This site on a DUF2442 domain-containing protein from Cyanophyceae posed a problem of mixed chemistry. Aromatic and aliphatic side chains lay among carboxylates, lysines and small polar groups, spread over helices, strands and loops. A binder to such a surface has to cover nonpolar patches while compensating the polar groups that it strips of water.

Target sequence: MICPKITSAKIIENYTLLVTFSNHQTRKYNCEKLTENPAFLPLKQYSFFKNFQIDPSGSGIVWNDEIDISEYEIWTNGIQESALDQLSTSVNPDHD

Starting nanobody (VHH): QVQLVESGGALVQPGGSLRLSCAASGFTISNDEMRWYRQAPGKEREWVAGIPALYDRPSYEDSVEGRFTISRDDARNTVYLQMNSLKPEDTAVYYCTKINDLTRRRGREEYWGQGTQVTVSS

Here is the predicted structure of the unmutated complex.
Amino acid sequence: MICPKITSAKIIENYTLLVTFSNHQTRKYNCEKLTENPAFLPLKQYSFFKNFQIDPSGSGIVWNDEIDISEYEIWTNGIQESALDQLSTSVNPDHD
Amino acid sequence: QVQLVESGGALVQPGGSLRLSCAASGFTISNDEMRWYRQAPGKEREWVAGIPALYDRPSYEDSVEGRFTISRDDARNTVYLQMNSLKPEDTAVYYCTKINDLTRRRGREEYWGQGTQVTVSS
């Protein structure tokens, strides 16, 4: 299964990222559930959470060398929201 | 060290029930997708059931849906497969495995246990 790469991300509410992918689709991903895993506990501090970077290859959201999540996790388990996303979830190229 | 140990396999009659266990060590099962596979004699290993990390949304191969239930007990770091209404075609060695799709260090089906034999026969 081909997973698109992350092109941008922004915080839209507490601990929720709106992530845009190379196929122009978006996913909302609530990062609070990550903190149920001890490896992600630093994310409970909002200042740490908000200081994320997008992996240069688009393969994840990175907070530091030890704490990251993959583009696959966000793509697979994030929530589609917008009507624009509904129109573009088919990566069918009939647009051109 | 990641280890997975399957147990609970037995000889049962058609229509019977079994509960398989997969005890994990070296990682926390809540951080990974856990899956059951089975391999019948002379056949390829096939997927049976899965339960994702962080989500309670189990999935099943069509022939076992409604009869099998995958679950996890995070306190015991153990995954279960409840098998009801067993049929002769369920006879196989059952294996559990883990998949890390959560982080950029993704790993899929790198670790397997020894398996546990389920035999459904009158």

All structures and binding outcomes here were computational estimates, and none was measured. Residues are numbered sequentially along each chain, without an antibody numbering scheme. Every edit was made to the nanobody, and each variant was built on and compared with the best design so far, called the baseline.

## Variant 1: N31S+R106W

Checked in silico, N31S+R106W looked like a downgrade. It shortened a polar CDR1 side chain and replaced a CDR3 cation with an indole. Neither the starting nanobody nor the variant could be placed reliably on the target, so no contact explained the result.

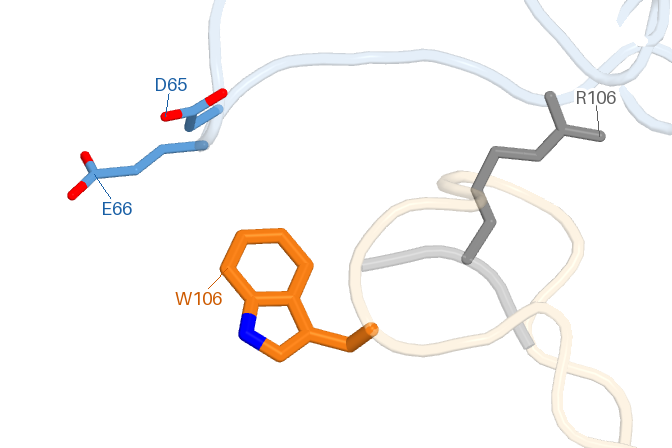
R106W near target D65 and E66, with the old binder laid onto the new pose, the old side chain in gray, the new one in orange and target residues in blue. Throughout, dashed lines are the polar contacts of just the one model drawn; the text goes by what most predictions agree on, which may be fewer bonds.

## Variant 2: R104G+R106G

The predicted interaction with the target suffered with R104G+R106G. The edits removed two positive charges from CDR3 and probably loosened its backbone, but the binding geometry was too uncertain to implicate either effect.

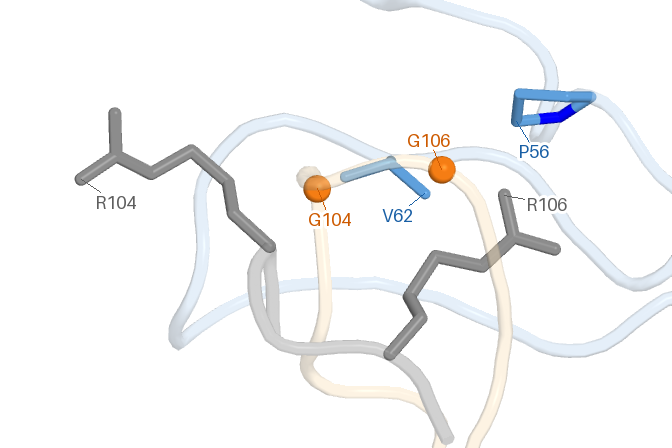
R104G+R106G with target P56 and V62, the old binder superposed on the new pose.

## Variant 3: Y55R+L102Y+R104Y

Per the model, Y55R+L102Y+R104Y probably impaired recognition of the target. CDR2 traded an aromatic ring for a cation, while CDR3 received two tyrosines. No dependable binding mode emerged.

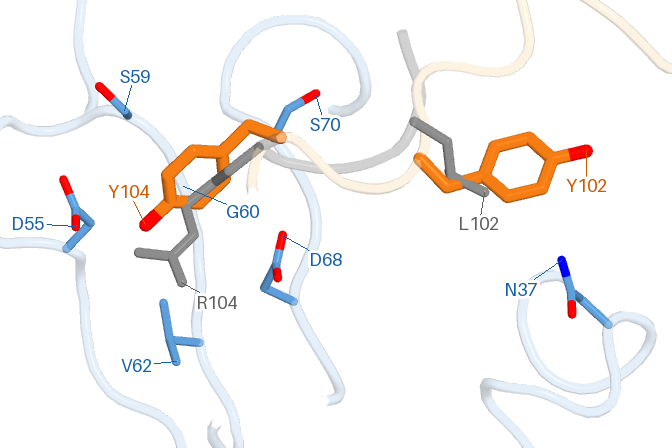
R104Y and L102Y with target N37, D55, V62, D68 and S70.

## Variant 4: R57T+L102R+R104Q

In silico, R57T+L102R+R104Q appeared to be a poorer binder. Arginines in CDR2 and CDR3 became neutral polar residues, and a CDR3 leucine became charged. The nanobody's placement remained unresolved.

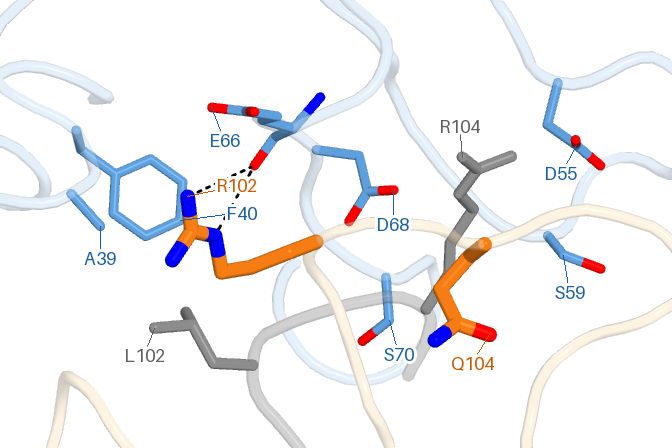
R104Q and L102R with target F40, D55, E66, D68 and S70.

## Variant 5: D101V+L102W+R108L

The modelled interaction weakened with D101V+L102W+R108L. These edits made CDR3 considerably more hydrophobic, removing two charges and adding a large ring, yet produced no trustworthy complex.

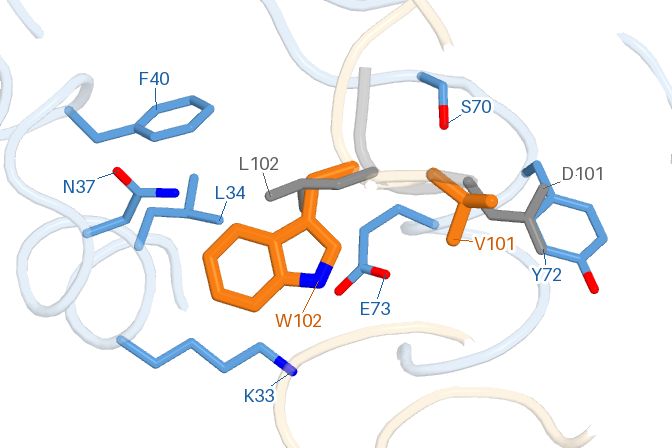
L102W and D101V with target L34, F40, S70, Y72 and E73.

## Variant 6: Y55G+T103L

According to the model, Y55G+T103L probably reduced recognition. CDR2 lost an aromatic side chain, and a CDR3 threonine became larger and nonpolar. The orientation was again too doubtful to interpret.

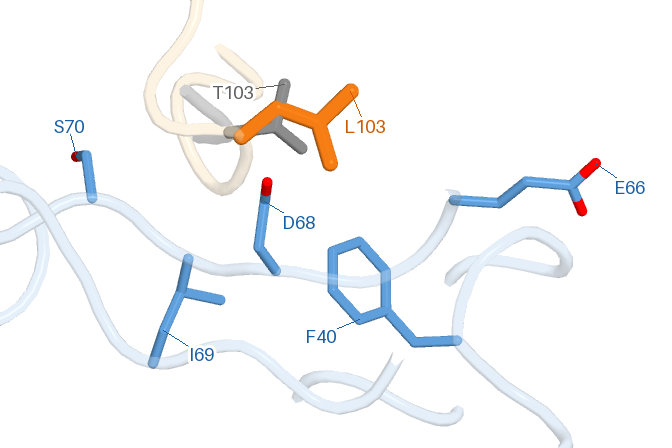
T103L with target F40, E66, D68, I69 and S70.

## Variant 7: N31Y+Y55D

Evaluated computationally, N31Y+Y55D looked like a step down. It added a phenol to CDR1 and replaced one in CDR2 with a carboxylate. There were no reliable contacts to compare.

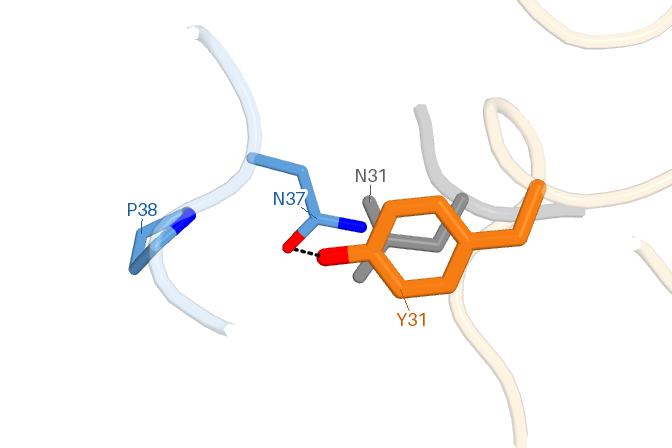
N31Y with target N37 and P38.

## Variant 8: L102F+T103N+R106Y

The interaction was predicted to suffer with L102F+T103N+R106Y. CDR3 gained two aromatic rings and an amide while losing a positive charge, and still found no well-defined place on the target.

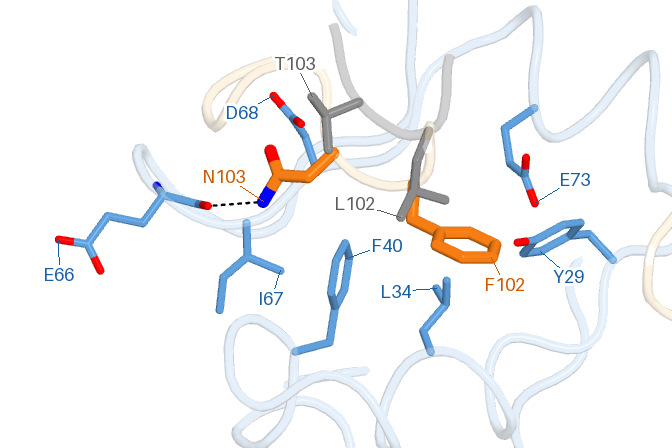
L102F and T103N with target Y29, L34, F40, D68 and E73.

## Variant 9: Y55A+R105K

The model indicated that Y55A+R105K probably hindered recognition. It trimmed the CDR2 tyrosine to a methyl group and exchanged one CDR3 cation for another, without settling the binding geometry. The starting sequence therefore remained the baseline, with none of the edits so far retained.

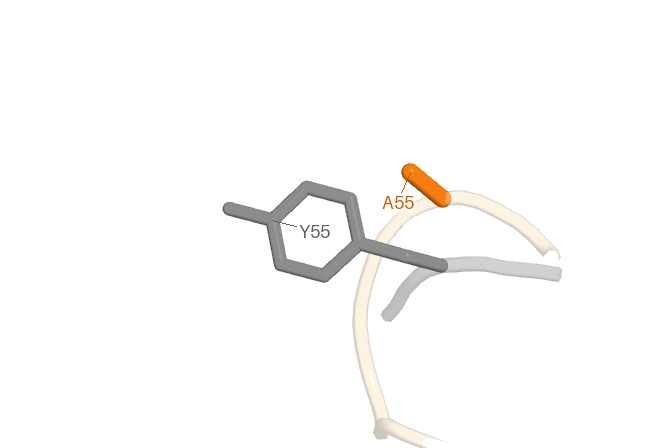
Y55A, with the old binder laid onto the new pose and no target residue near enough to draw.

## Variant 10: N31S+Y55W

Checked in silico, N31S+Y55W looked like an upgrade, and the nanobody now adopted a credible pose. In CDR2, W55 lay against target Y29, K33 and N77 and hydrogen-bonded to target E73. In CDR1, S31 only grazed target N37.

An indole offers a broad nonpolar face together with an NH donor, which plausibly suited a patch containing a ring, a lysine chain and a carboxylate. Tyrosine has a smaller ring and a differently placed donor, and the R, G, D and A tried earlier lack a ring. The contacts thus pointed toward W55, although neither edit was tested alone. Both were carried forward.

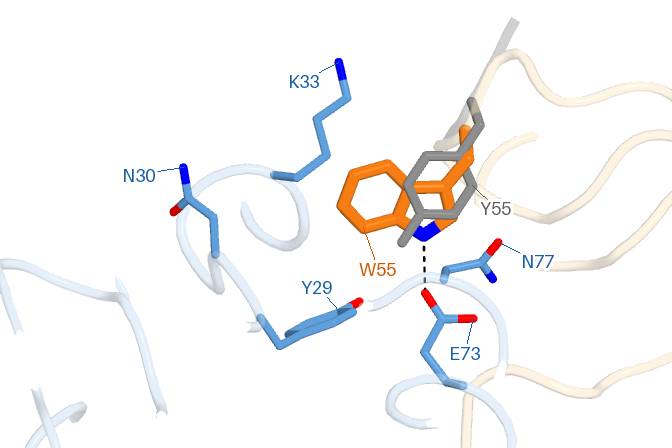
Y55W with target Y29, N30, K33, E73 and N77.

## Variant 11: D101L

The predicted interaction benefited from D101L. Before and after the edit, this CDR3 residue formed a backbone hydrogen bond with target S70 and rested against target Y72. Leucine was probably the better neighbor for that ring because it avoided the cost of partly desolvating a carboxylate. The similar D101V had accompanied a loss in variant 5, but with other edits and no established pose.

Elsewhere, binder R106 came close to target K5, a potentially repulsive pairing that did not cancel the gain. D101L joined the baseline.

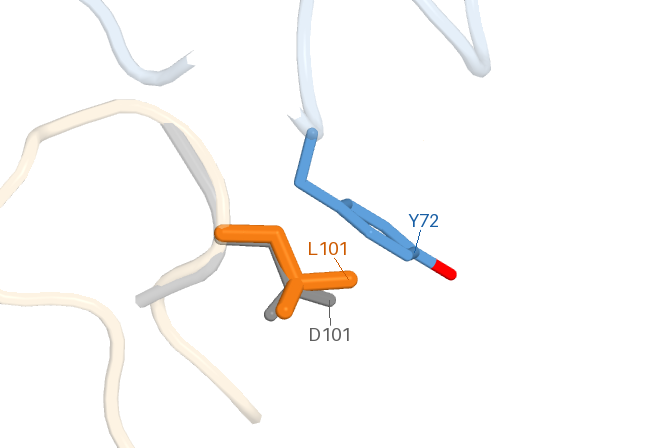
D101L with target Y72.

## Variant 12: L102I+T103S

Per the model, L102I+T103S probably impaired recognition severely. In the baseline's CDR3, L102 was seated against target F40 and E73 and shared a main-chain hydrogen bond with target S70, while T103 merely brushed target F40, D68, I69 and S70. After the edits, the nanobody could no longer be positioned reliably.

Both substitutions look conservative, but isoleucine adds a branch beside the backbone and serine removes one. Either might have disturbed the loop's fit, and their effects could not be separated. Both were discarded.

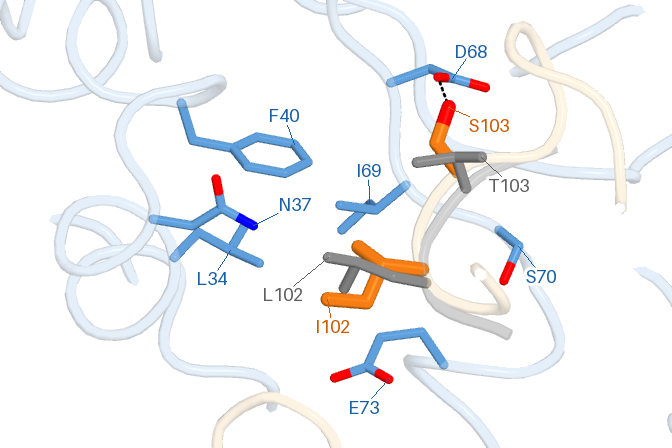
L102I+T103S with target L34, F40, D68, S70 and E73.

## Variant 13: L54V

Assessed in silico, L54V looked like a downgrade. This CDR2 position contacted target K33 and L34 with either side chain. The changes appeared instead in CDR3, where R106 moved away from target K5 but also lost its salt bridge to target E71 and its contact with target Y72. Those losses may have mattered, although the contacts did not show how a shorter CDR2 residue would cause them. The baseline was kept.

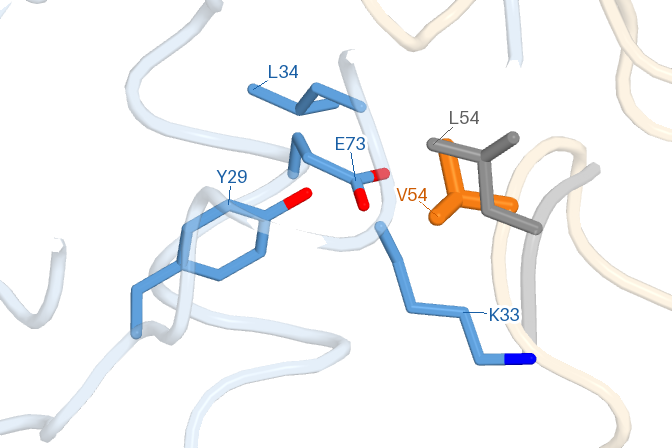
L54V with target Y29, K33, L34 and E73.

## Variant 14: S30R+P52D+L54V

The computed interaction benefited greatly from S30R+P52D+L54V. Neither S30 in CDR1 nor P52 in CDR2 had made a persistent contact. Afterward, R30 lightly touched target N37, D52 sat near the like-charged target E73, and V54 preserved the contacts with target K33 and L34.

These contacts did not explain so large a gain. Since L54V alone had been unfavorable, the benefit presumably depended on one or both of the other edits, perhaps acting together with valine. Replacing proline might, for example, have let CDR2 settle differently. All three edits were carried forward.

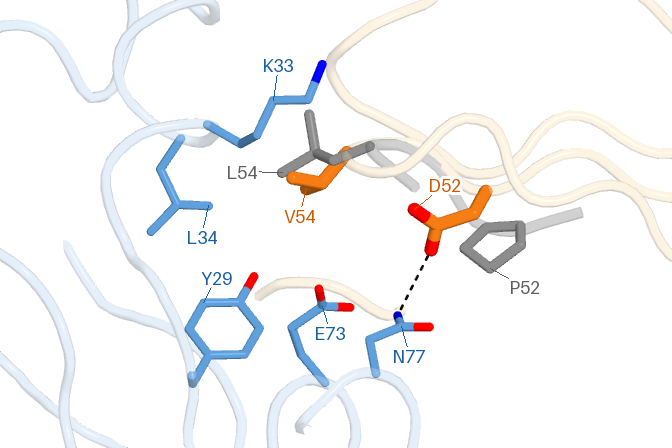
L54V and P52D with target Y29, K33, L34, E73 and N77.

## Variant 15: R104S

By the model's estimate, R104S probably weakened recognition. In CDR3, R104 had stretched across target D55, S59, G60, V62 and D68, forming salt bridges with the aspartates. Serine kept the backbone hydrogen bond to target D68, added a side-chain bond to it and contacted target S59 and S70, but could not supply the ion pairs. Binder R105 gained contact with target D68, while binder R106 lost its hold on target E71 and Y72.

This acidic patch appeared to favor a long cation, consistent with the less interpretable losses in variants carrying G, Y or Q here. R104 was retained.

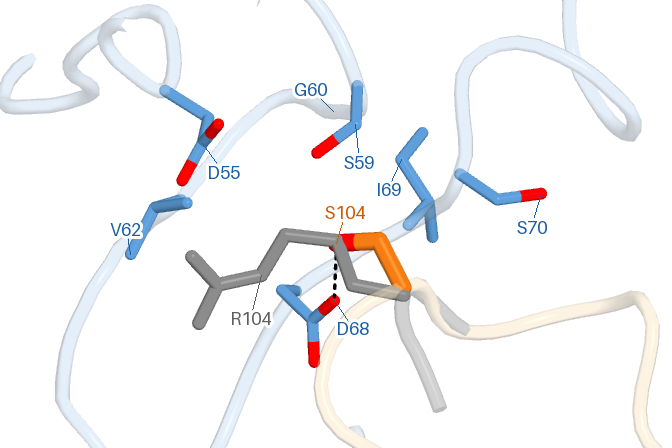
R104S with target D55, S59, G60, V62, D68 and S70.

## Variant 16: D32Y+R57H

In silico, D32Y+R57H appeared to be a better binder. Position 32 in CDR1 made no lasting target contact as either residue. In CDR2, H57 kept the packing and a hydrogen bond that arginine had made with target N77, but lost the bond to that residue's backbone.

New hydrogen bonds appeared elsewhere, from binder R30 to the backbone of target E36 and from binder W55 to target Y29. The gain may therefore have come indirectly from better seating of these loops, with neither edit separately creditable. Both entered the baseline.

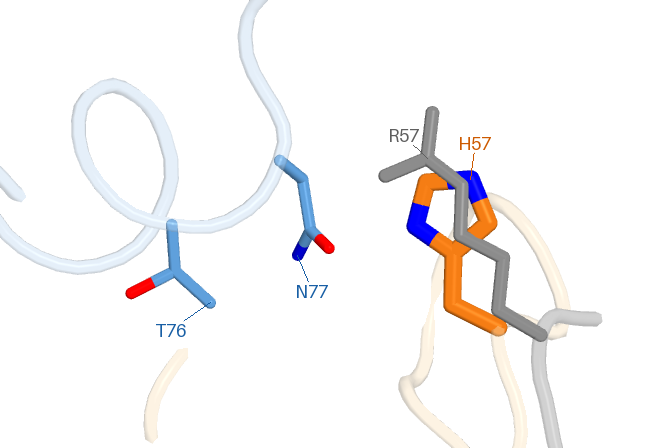
R57H with target T76 and N77.

## Variant 17: D52N+L101Y+R106I

The predicted interaction suffered heavily with D52N+L101Y+R106I. In the baseline, D52 in CDR2 hydrogen-bonded to target N77 near target E73. In CDR3, L101 engaged target S70 and Y72, and R106 formed a salt bridge with target E71 and leaned on Y72, close to target K5.

The edits removed the like-charge pairings, but the variant had no dependable pose. Loss of the salt bridge or crowding by the larger tyrosine could have contributed, though no single edit could be blamed. None was kept.

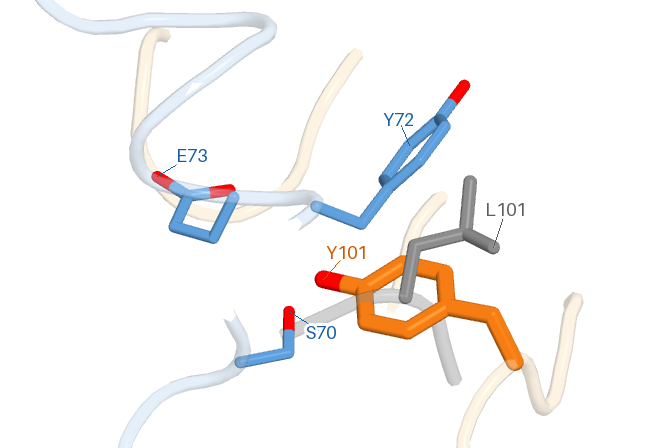
L101Y with target S70, Y72 and E73, the variant laid onto the earlier design's pose.

## Final design and site preferences

Variant 16 was the best overall and was predicted to bind far better than the start, with a well-defined interface. It carried S30R+N31S+D32Y+P52D+L54V+Y55W+R57H+D101L.

Final sequence: QVQLVESGGALVQPGGSLRLSCAASGFTIRSYEMRWYRQAPGKEREWVAGIDAVWDHPSYEDSVEGRFTISRDDARNTVYLQMNSLKPEDTAVYYCTKINLLTRRRGREEYWGQGTQVTVSS

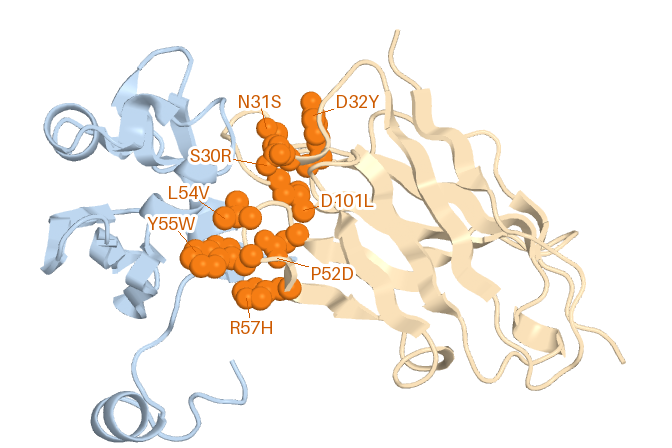
The whole final complex, with the target in pale blue, the binder in pale orange and side chains that differ from the start as orange spheres.

In CDR2, the predictions favored a large, hydrogen-bonding aromatic at position 55 against target Y29, K33, E73 and N77. It was flanked by an aliphatic residue at 54 on target K33 and L34, and by polar residues at 52 and 57 bonded to target N77. CDR1 added hydrogen bonds from R30 and S31 to target E36 and N37, respectively.

In CDR3, they favored leucines at 101 and 102, covering target Y72 and F40 while their backbone engaged target S70. Long cations completed the interface, with R104 pairing with target D55 and D68, and R106 with target E71. Single edits directly supported L101 and R104, whereas the other preferences rested on contacts and combined edits.

The predictions argued against a carboxylate at 101, a short neutral residue at 104, and altered branching at 102 and 103 together. They also cautioned against removing a charge merely because a like charge lay nearby, since the same side chain could be supplying a salt bridge or hydrogen bond.